Client: The target is a DUF4304 domain-containing protein from unclassified Nocardioides, possibly just one domain of it.

Target sequence: MLVDAGFTRKGRKFSIEAPDGSTGEIEVVRSLQGRHEAEFQVDFFVSPRVWAEYQLCANGIQGAHLWFERLRGVGDGTPWDSQWSFDVADERAGARLREAIEQKLLEQLPLLDQANLLNYSRKPRSEARGVTARREVVVPALLAAQGPSIELDEMLAGLGNDPERREADEKFVAFIREWLAENYR

Starting minibinder: MKISKKIMKKIIKKVLEAQGEPSSEKTVDKYLKEFEKFSSGLKPEKIIEYFVDFMKQKLKFDVKELIKEEL

Backbone model:
């Protein structure tokens, strides 16, 4: 059960705050795929504190998340396996559904730890499914959450060279430097 | 509730900027065309719900609050 794992519920949302300040959110959403019976999707979001503050400060966006995946069901690998359904006529369906959802969540819970999320986000884009922004800003943000470092300085110095991204990159760099000054030393 | 093409473009652009991705008009138009394919043949009265789902799946961003701010 999500409550047993420390999630708190508000409607169709379940939230948890990790000790390092990251938040996890699970949302159960009614499917829009047009099937006759009611079906649900289970979305999981991870929002490190540094990322949420950056997006609010620089872009005026509340509730931004760094990582998102729609949890796949226990289907046969078809496009429908991203949906979850409950057949009330099958007395075992509810238990199997709950167990399958919990198993998928356990696979993703390590990403609530910022160090694990950092290591995951360093992977090539093809292997870092669910990371919501480009690695050149995600990795420095997560590094900043761990404090100043030479690697962080080098990555920040590499930003601002693309004219299409220069203004955004400069805002990001300025935010990270102020964030470090406020949160470390 | 109805959402205009102009508002959807504005939201797509804001999300791309927030994610550090290219946000040129050409790129925004590409995503809007993809949404039009995604929503083709679906109920027009649910277009906002389809757009929210599209943005979650395609750009991994929950735009519900952004939509409220633009409307």
């Amino acid at each position: 059960m999500l409550v047993d794992a420390g999630f708190t519920r508000k409607g169709r949302k379940f939230s948890i705050e990790a000790p390092d300040g990251s938040t996890g959110e699970i949302e159960v959403v009614r499917s829009l795929q047009g099937r006759h019976e009611a079906e649900f999707q289970v979305d999981f979001f991870v929002s490190p504190r540094v990322w949420a503050e950056y997006q609010l400060c620089a872009n005026g966006i509340q509730g931004a998340h760094l990582w998102f995946e729609r949890l796949r069901g226990v289907g046969d690998g078809t496009p429908w396996d991203s949906q979850w359904s409950f057949d009330v006529a099958d007395e075992r369906a509810g238990a199997r559904l709950r167990e399958a959802i919990e198993q998928k969540l356990l696979e993703q819970l390590p990403l609530l730890d910022q160090a694990n999320l950092l290591n995951y986000s360093r992977k090539p884009r093809s292997e870092a499914r669910g990371v919501t922004a480009r690695r050149e800003v995600v990795v420095p943000a997560l590094l900043a959450a761990q404090g100043p470092s030479i690697e962080l300085d080098e990555m920040l110095a590499g930003l601002g060279n693309d004219p299409e991204r220069r203004e955004a990159d400069e805002k990001f760099v300025a935010f990270i430097r102020e964030w470090l000054a406020e949160n470390y030393r | 509730m109805k959402i205009s093409k102009k508002i959807m473009k504005k939201i797509i652009k804001k999300v791309l900027e927030a994610q550090g991705e290219p946000s040129s008009e050409k790129t925004v138009d590409k995503y809007l065309k993809e949404f039009e394919k995604f929503s083709s043949g679906l109920k027009p009265e649910k277009i906002i719900e389809y757009f929210v789902d599209f943005m979650k799946q395609k750009l991994k961003f929950d735009v519900k609050e952004l939509i409220k701010e633009e409307l």

Consultant: All structures and effects of edits discussed here are computed predictions, not measurements.

Client: Suppose someone swaps G20->P/F61->Y/K64->S/E65->D into the binder. Is that an upgrade for binding?

Consultant: No, a large predicted downgrade, with no reliable docked arrangement. In the starting design, our template, G20's backbone hydrogen-bonds to target R134 and R165, F61 rests against target I61 and A64, and K64 pairs with target E27. E65 has no lasting contact. No single edit can be blamed.

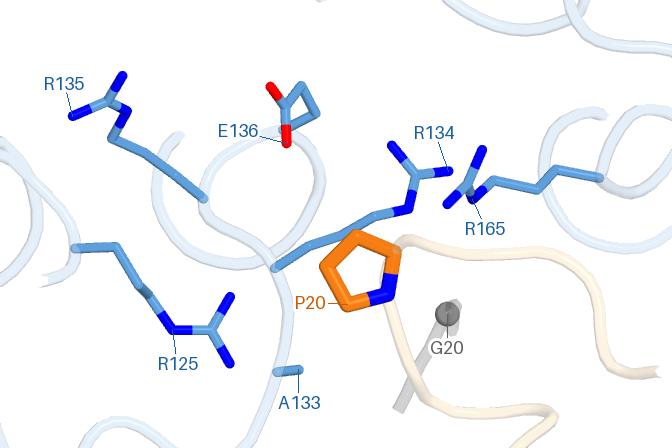
G20->P overlaid on the earlier design's pose near target R134 and R165, with the old side chain gray, the new one orange and target residues blue. These views use one predicted model apiece and draw its polar contacts as dashes; the text follows the consensus of the predictions, so the two can differ.

Client: Does A18->L/E21->V/K56->H/F61->M leave binding intact?

Consultant: No, it severely impairs predicted binding, and the mutant's placement is uncertain. The template's A18 makes a backbone hydrogen bond to target Q55, while E21 forms a salt bridge with target R125, and K56 with target E27 and D43. Removing those charges may hurt, but the other edits could too.

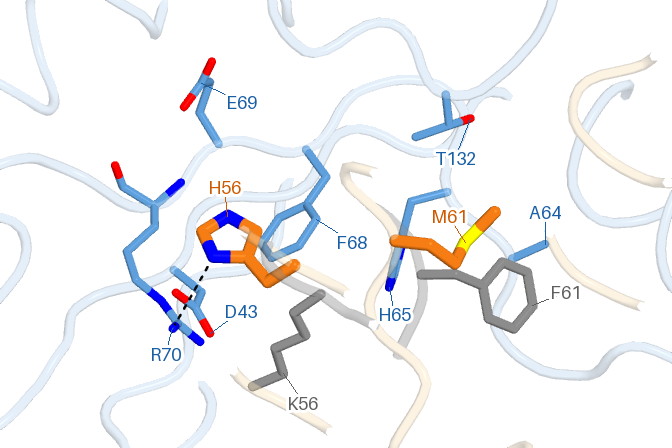
K56->H/F61->M near target D43, A64 and F68.

Client: Is D53->T harmful or helpful?

Consultant: Harmful, the prediction says, and no dependable pose emerges. D53, in the binder's third helix, lies against target L32 and forms a salt bridge with target R70. Neutral threonine cannot supply that charge pairing, a likely cause.

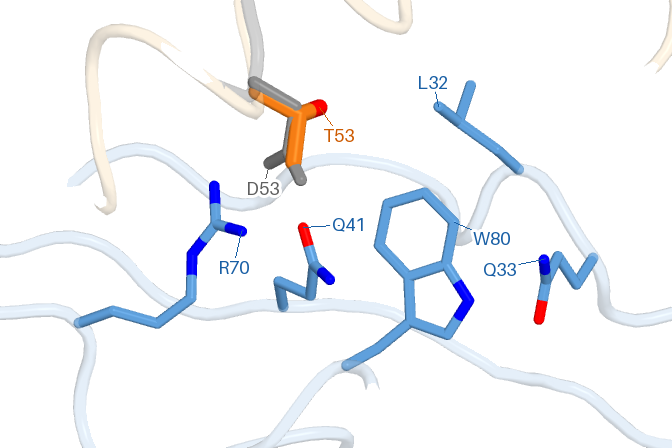
D53->T beside target L32 and R70.

Client: Would G20->P alone be an upgrade?

Consultant: No, a predicted downgrade, again without a trustworthy pose. Proline restricts the backbone and lacks an amide hydrogen, so it may disrupt this binder loop's hydrogen bonding to target R134 and R165.

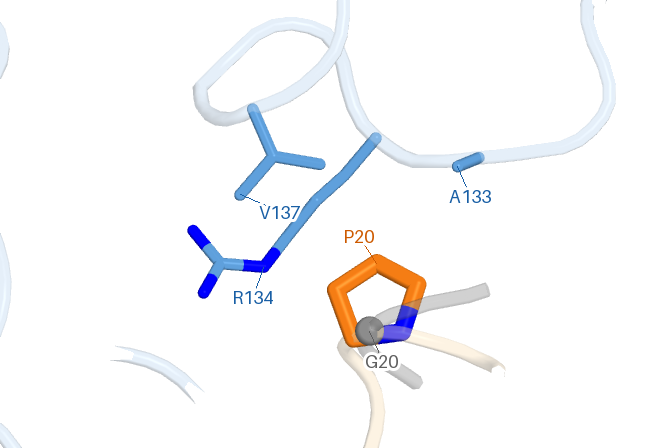
G20->P near target A133, R134 and V137.

Client: Does binding survive D53->Y?

Consultant: It is predicted to weaken, and the mutant finds no convincing placement. Threonine and tyrosine differ greatly in size yet both fall short, suggesting that aspartate's negative charge beside target R70 is what matters.

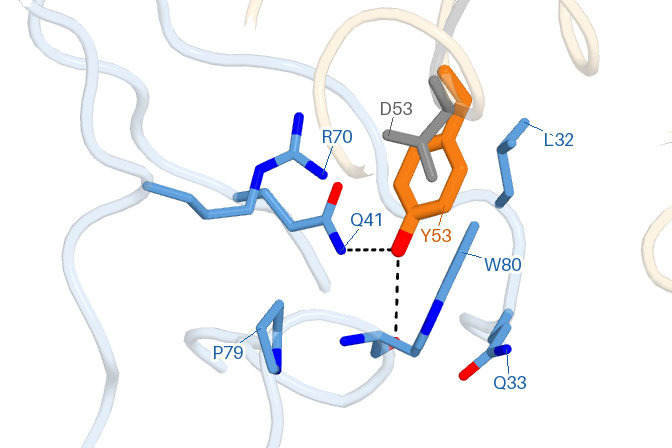
D53->Y near target L32, R70 and W80.

Client: Does L66->M hurt or help?

Consultant: Neither, in the prediction. L66, in the binder's fourth helix, only grazes target I61, and methionine makes no lasting contact. Binder F38 and Q57 gain contact with target W80, without evident benefit. The template stays.

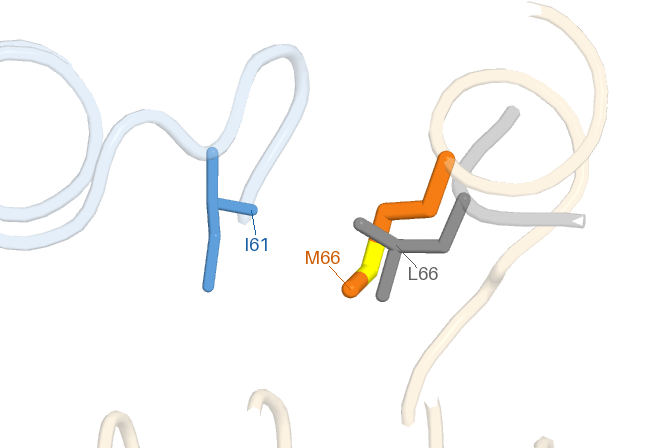
L66->M beside target I61.

Client: Suppose we put in E49->Q. Is that an upgrade?

Consultant: No, more of a wash for predicted binding. E49, in the third helix, leans on target L32, whereas glutamine only brushes it, and binder Q57 picks up target W80. The charge at 49 seems dispensable. We keep the template.

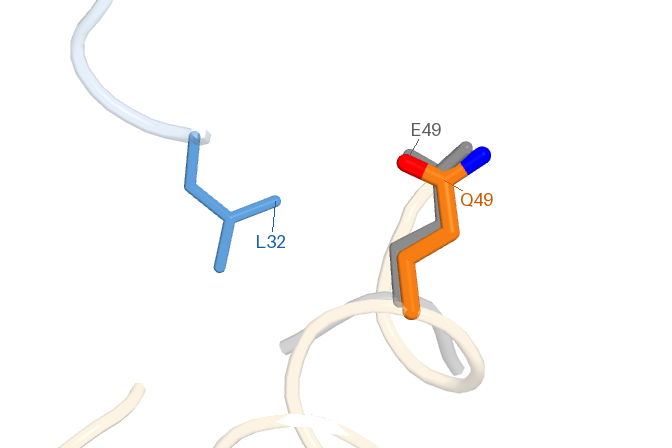
E49->Q beside target L32.

Client: Does G20->V leave binding intact?

Consultant: Yes, and it greatly improves predicted binding. Valine keeps the backbone hydrogen bond to target R134, loses the one to R165, and nestles against V137, A168, D169 and F172 on the target's helices. Its branched side chain probably fills a largely hydrophobic patch that glycine leaves empty.

Nearby, binder A18 gains a backbone hydrogen bond to target Y54 and contact with N59, and binder P22 reaches target E164. Binder Q19 gives up packing against target T132 and A133 and its backbone bond to R134. This mutant becomes the template.

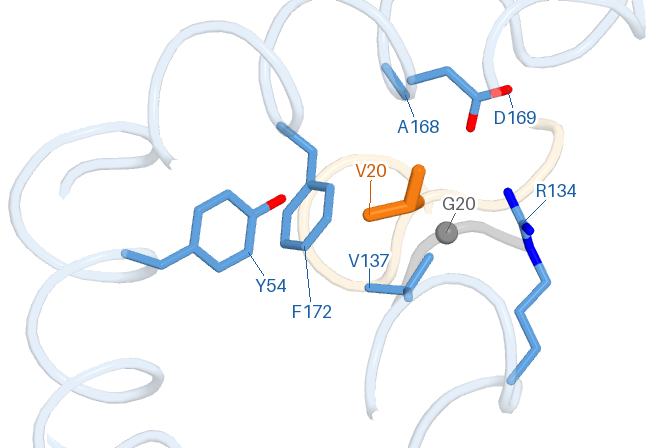
G20->V among target R134, V137, A168, D169 and F172.

Client: Is E17->K/E21->M/K60->D/D62->F harmful or helpful?

Consultant: Very harmful, by the prediction. Binder E21's salt bridge, now with target R165, dwindles to a faint touch. D60 gains a salt bridge to target R125 but loses lysine's contact with target F68. F62 removes a like-charge clash with target E27 yet scarcely engages it, and binder position 17 stays peripheral. The losses may outweigh the gains, but the edits cannot be separated.

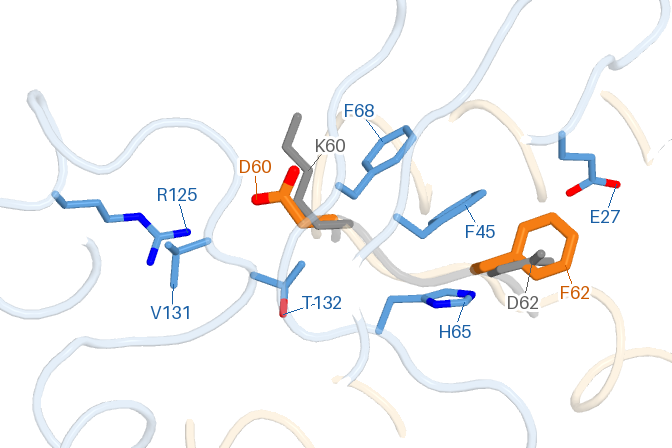
K60->D/D62->F near target E27, F68, R125 and T132.

Client: Would swapping in E49->A/Q57->M/K60->G/F61->L be an upgrade?

Consultant: Yes, a predicted upgrade, and our new template. M57, in the third helix, trades glutamine's hydrogen bond to the backbone of target W80 for packing against both F68 and W80, aromatic partners that suit methionine. In the following loop, G60 gives up lysine's contacts with target F68 and T132 but makes a backbone hydrogen bond to target H65.

Binder L61 keeps target I61 and A64 and adds Q55, while A49 hardly meets target L32. Binder D62 also no longer sits near the like charge of target E27. The credit belongs to the set.

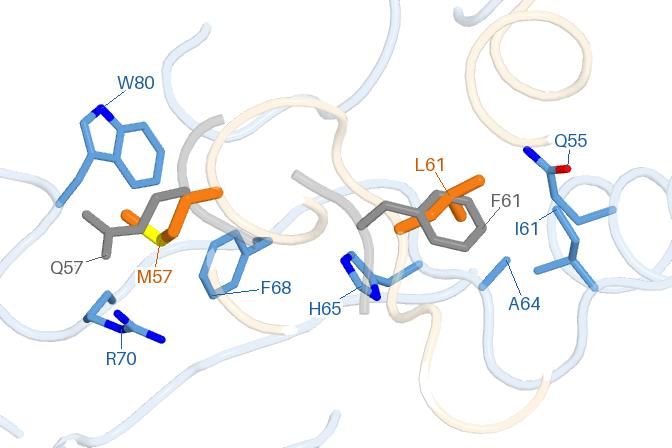
F61->L/Q57->M near target Q55, I61, A64, F68 and W80.

Client: Is binding preserved with D62->N?

Consultant: Yes, essentially untouched in the model. This binder loop residue only skims target H65, and asparagine adds just glancing contacts with target I61 and Q62. With no charge clash left to relieve, neutralizing it presumably offers little. The template stands.

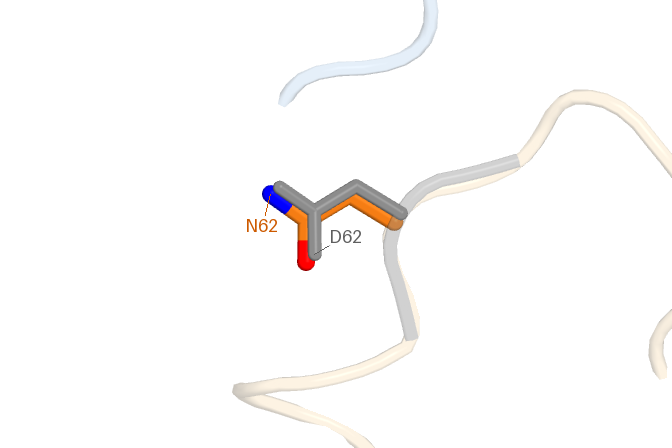
D62->N, with no target residue close enough to be drawn.

Client: Is E17->R/Q19->R/S23->P/G60->R helpful or harmful?

Consultant: Strongly harmful, as modelled. The template's Q19 hydrogen-bonds to target Q55 and the backbone of T132, and arginine keeps only the latter. R60 exchanges the bond to target H65 for one to F68's backbone, and lies against F68 and T132. Binder positions 17 and 23 remain marginal.

Elsewhere, binder V20 and M57 gain contacts, but A18 loses its bond to target Y54 and L61 loses target A64. Bulky arginines may unsettle the fit, though no edit is isolated.

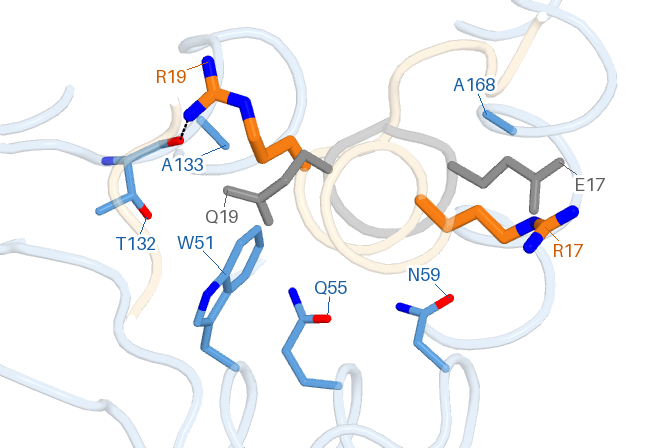
Q19->R/E17->R near target Q55, N59 and T132.

Client: Suppose F38->Y goes in. Is binding upgraded?

Consultant: No, it is predicted to stay about level. F38, in the binder's second helix, has no stable target contact, and tyrosine merely grazes target Q33. The added hydroxyl seems to find little to do, and the template is unchanged.

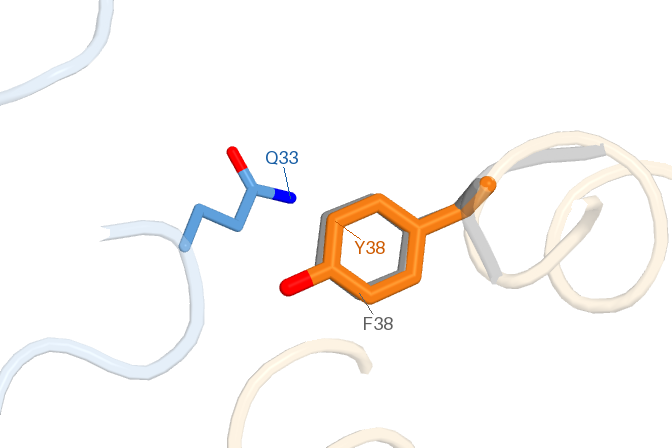
F38->Y beside target Q33.

Client: Does Q19->N leave binding intact?

Consultant: No, it sharply impairs predicted binding. Asparagine, in the binder's first helix, still hydrogen-bonds to target Q55 but not to T132's backbone. Binder P22 also loses target E164, while M57 gains target R70. One methylene shorter than glutamine, asparagine probably cannot span both partners.

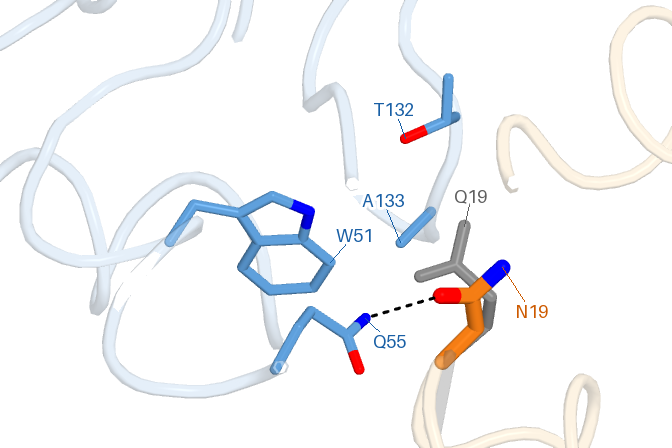
Q19->N near target Q55 and T132.

Client: Is Q19->E/Y50->H/M57->S/L66->E harmful or helpful?

Consultant: Very harmful, the model indicates, leaving no credible pose. Glutamate cannot donate hydrogen bonds as Q19 does. The other edits put more polar side chains where Y50 meets target L32, M57 meets target F68 and W80, and L66 now meets target I61. Any could contribute.

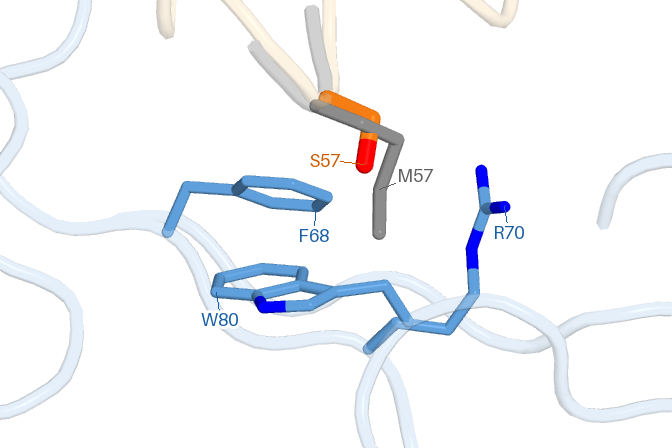
M57->S overlaid on the earlier design's pose near target F68, R70 and W80.

Client: Which design comes out best?

Consultant: The template carrying G20->V/E49->A/Q57->M/K60->G/F61->L. Its predicted binding is far better than the start's, with a confidently modelled interface.

Final sequence: MKISKKIMKKIIKKVLEAQVEPSSEKTVDKYLKEFEKFSSGLKPEKIIAYFVDFMKMKLGLDVKELIKEEL

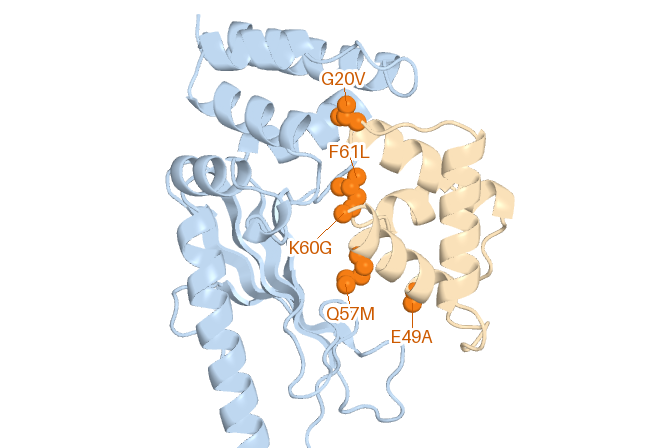
The final complex, with the target pale blue, the binder pale orange and side chains that differ from the start as orange spheres.

Client: What does this target want from a binder?

Consultant: The predictions favor valine at binder position 20 against target V137, A168 and F172, glutamine at 19 linking target Q55 and T132, and aspartate at 53 facing target R70. Single edits support each.

Favored as a group are hydrophobic M57 against target F68 and W80, L61 against target I61 and A64, and G60 bonding through its backbone to target H65. The best design also pairs E21 with target R134 and K56 with target D43, and rests Y50 on target L32, though none is tested alone.

Binder positions 38, 49, 62 and 66 appear to tolerate conservative edits. The predictions argue against proline at 20, a shorter side chain at 19, and removing the negative charge at 53.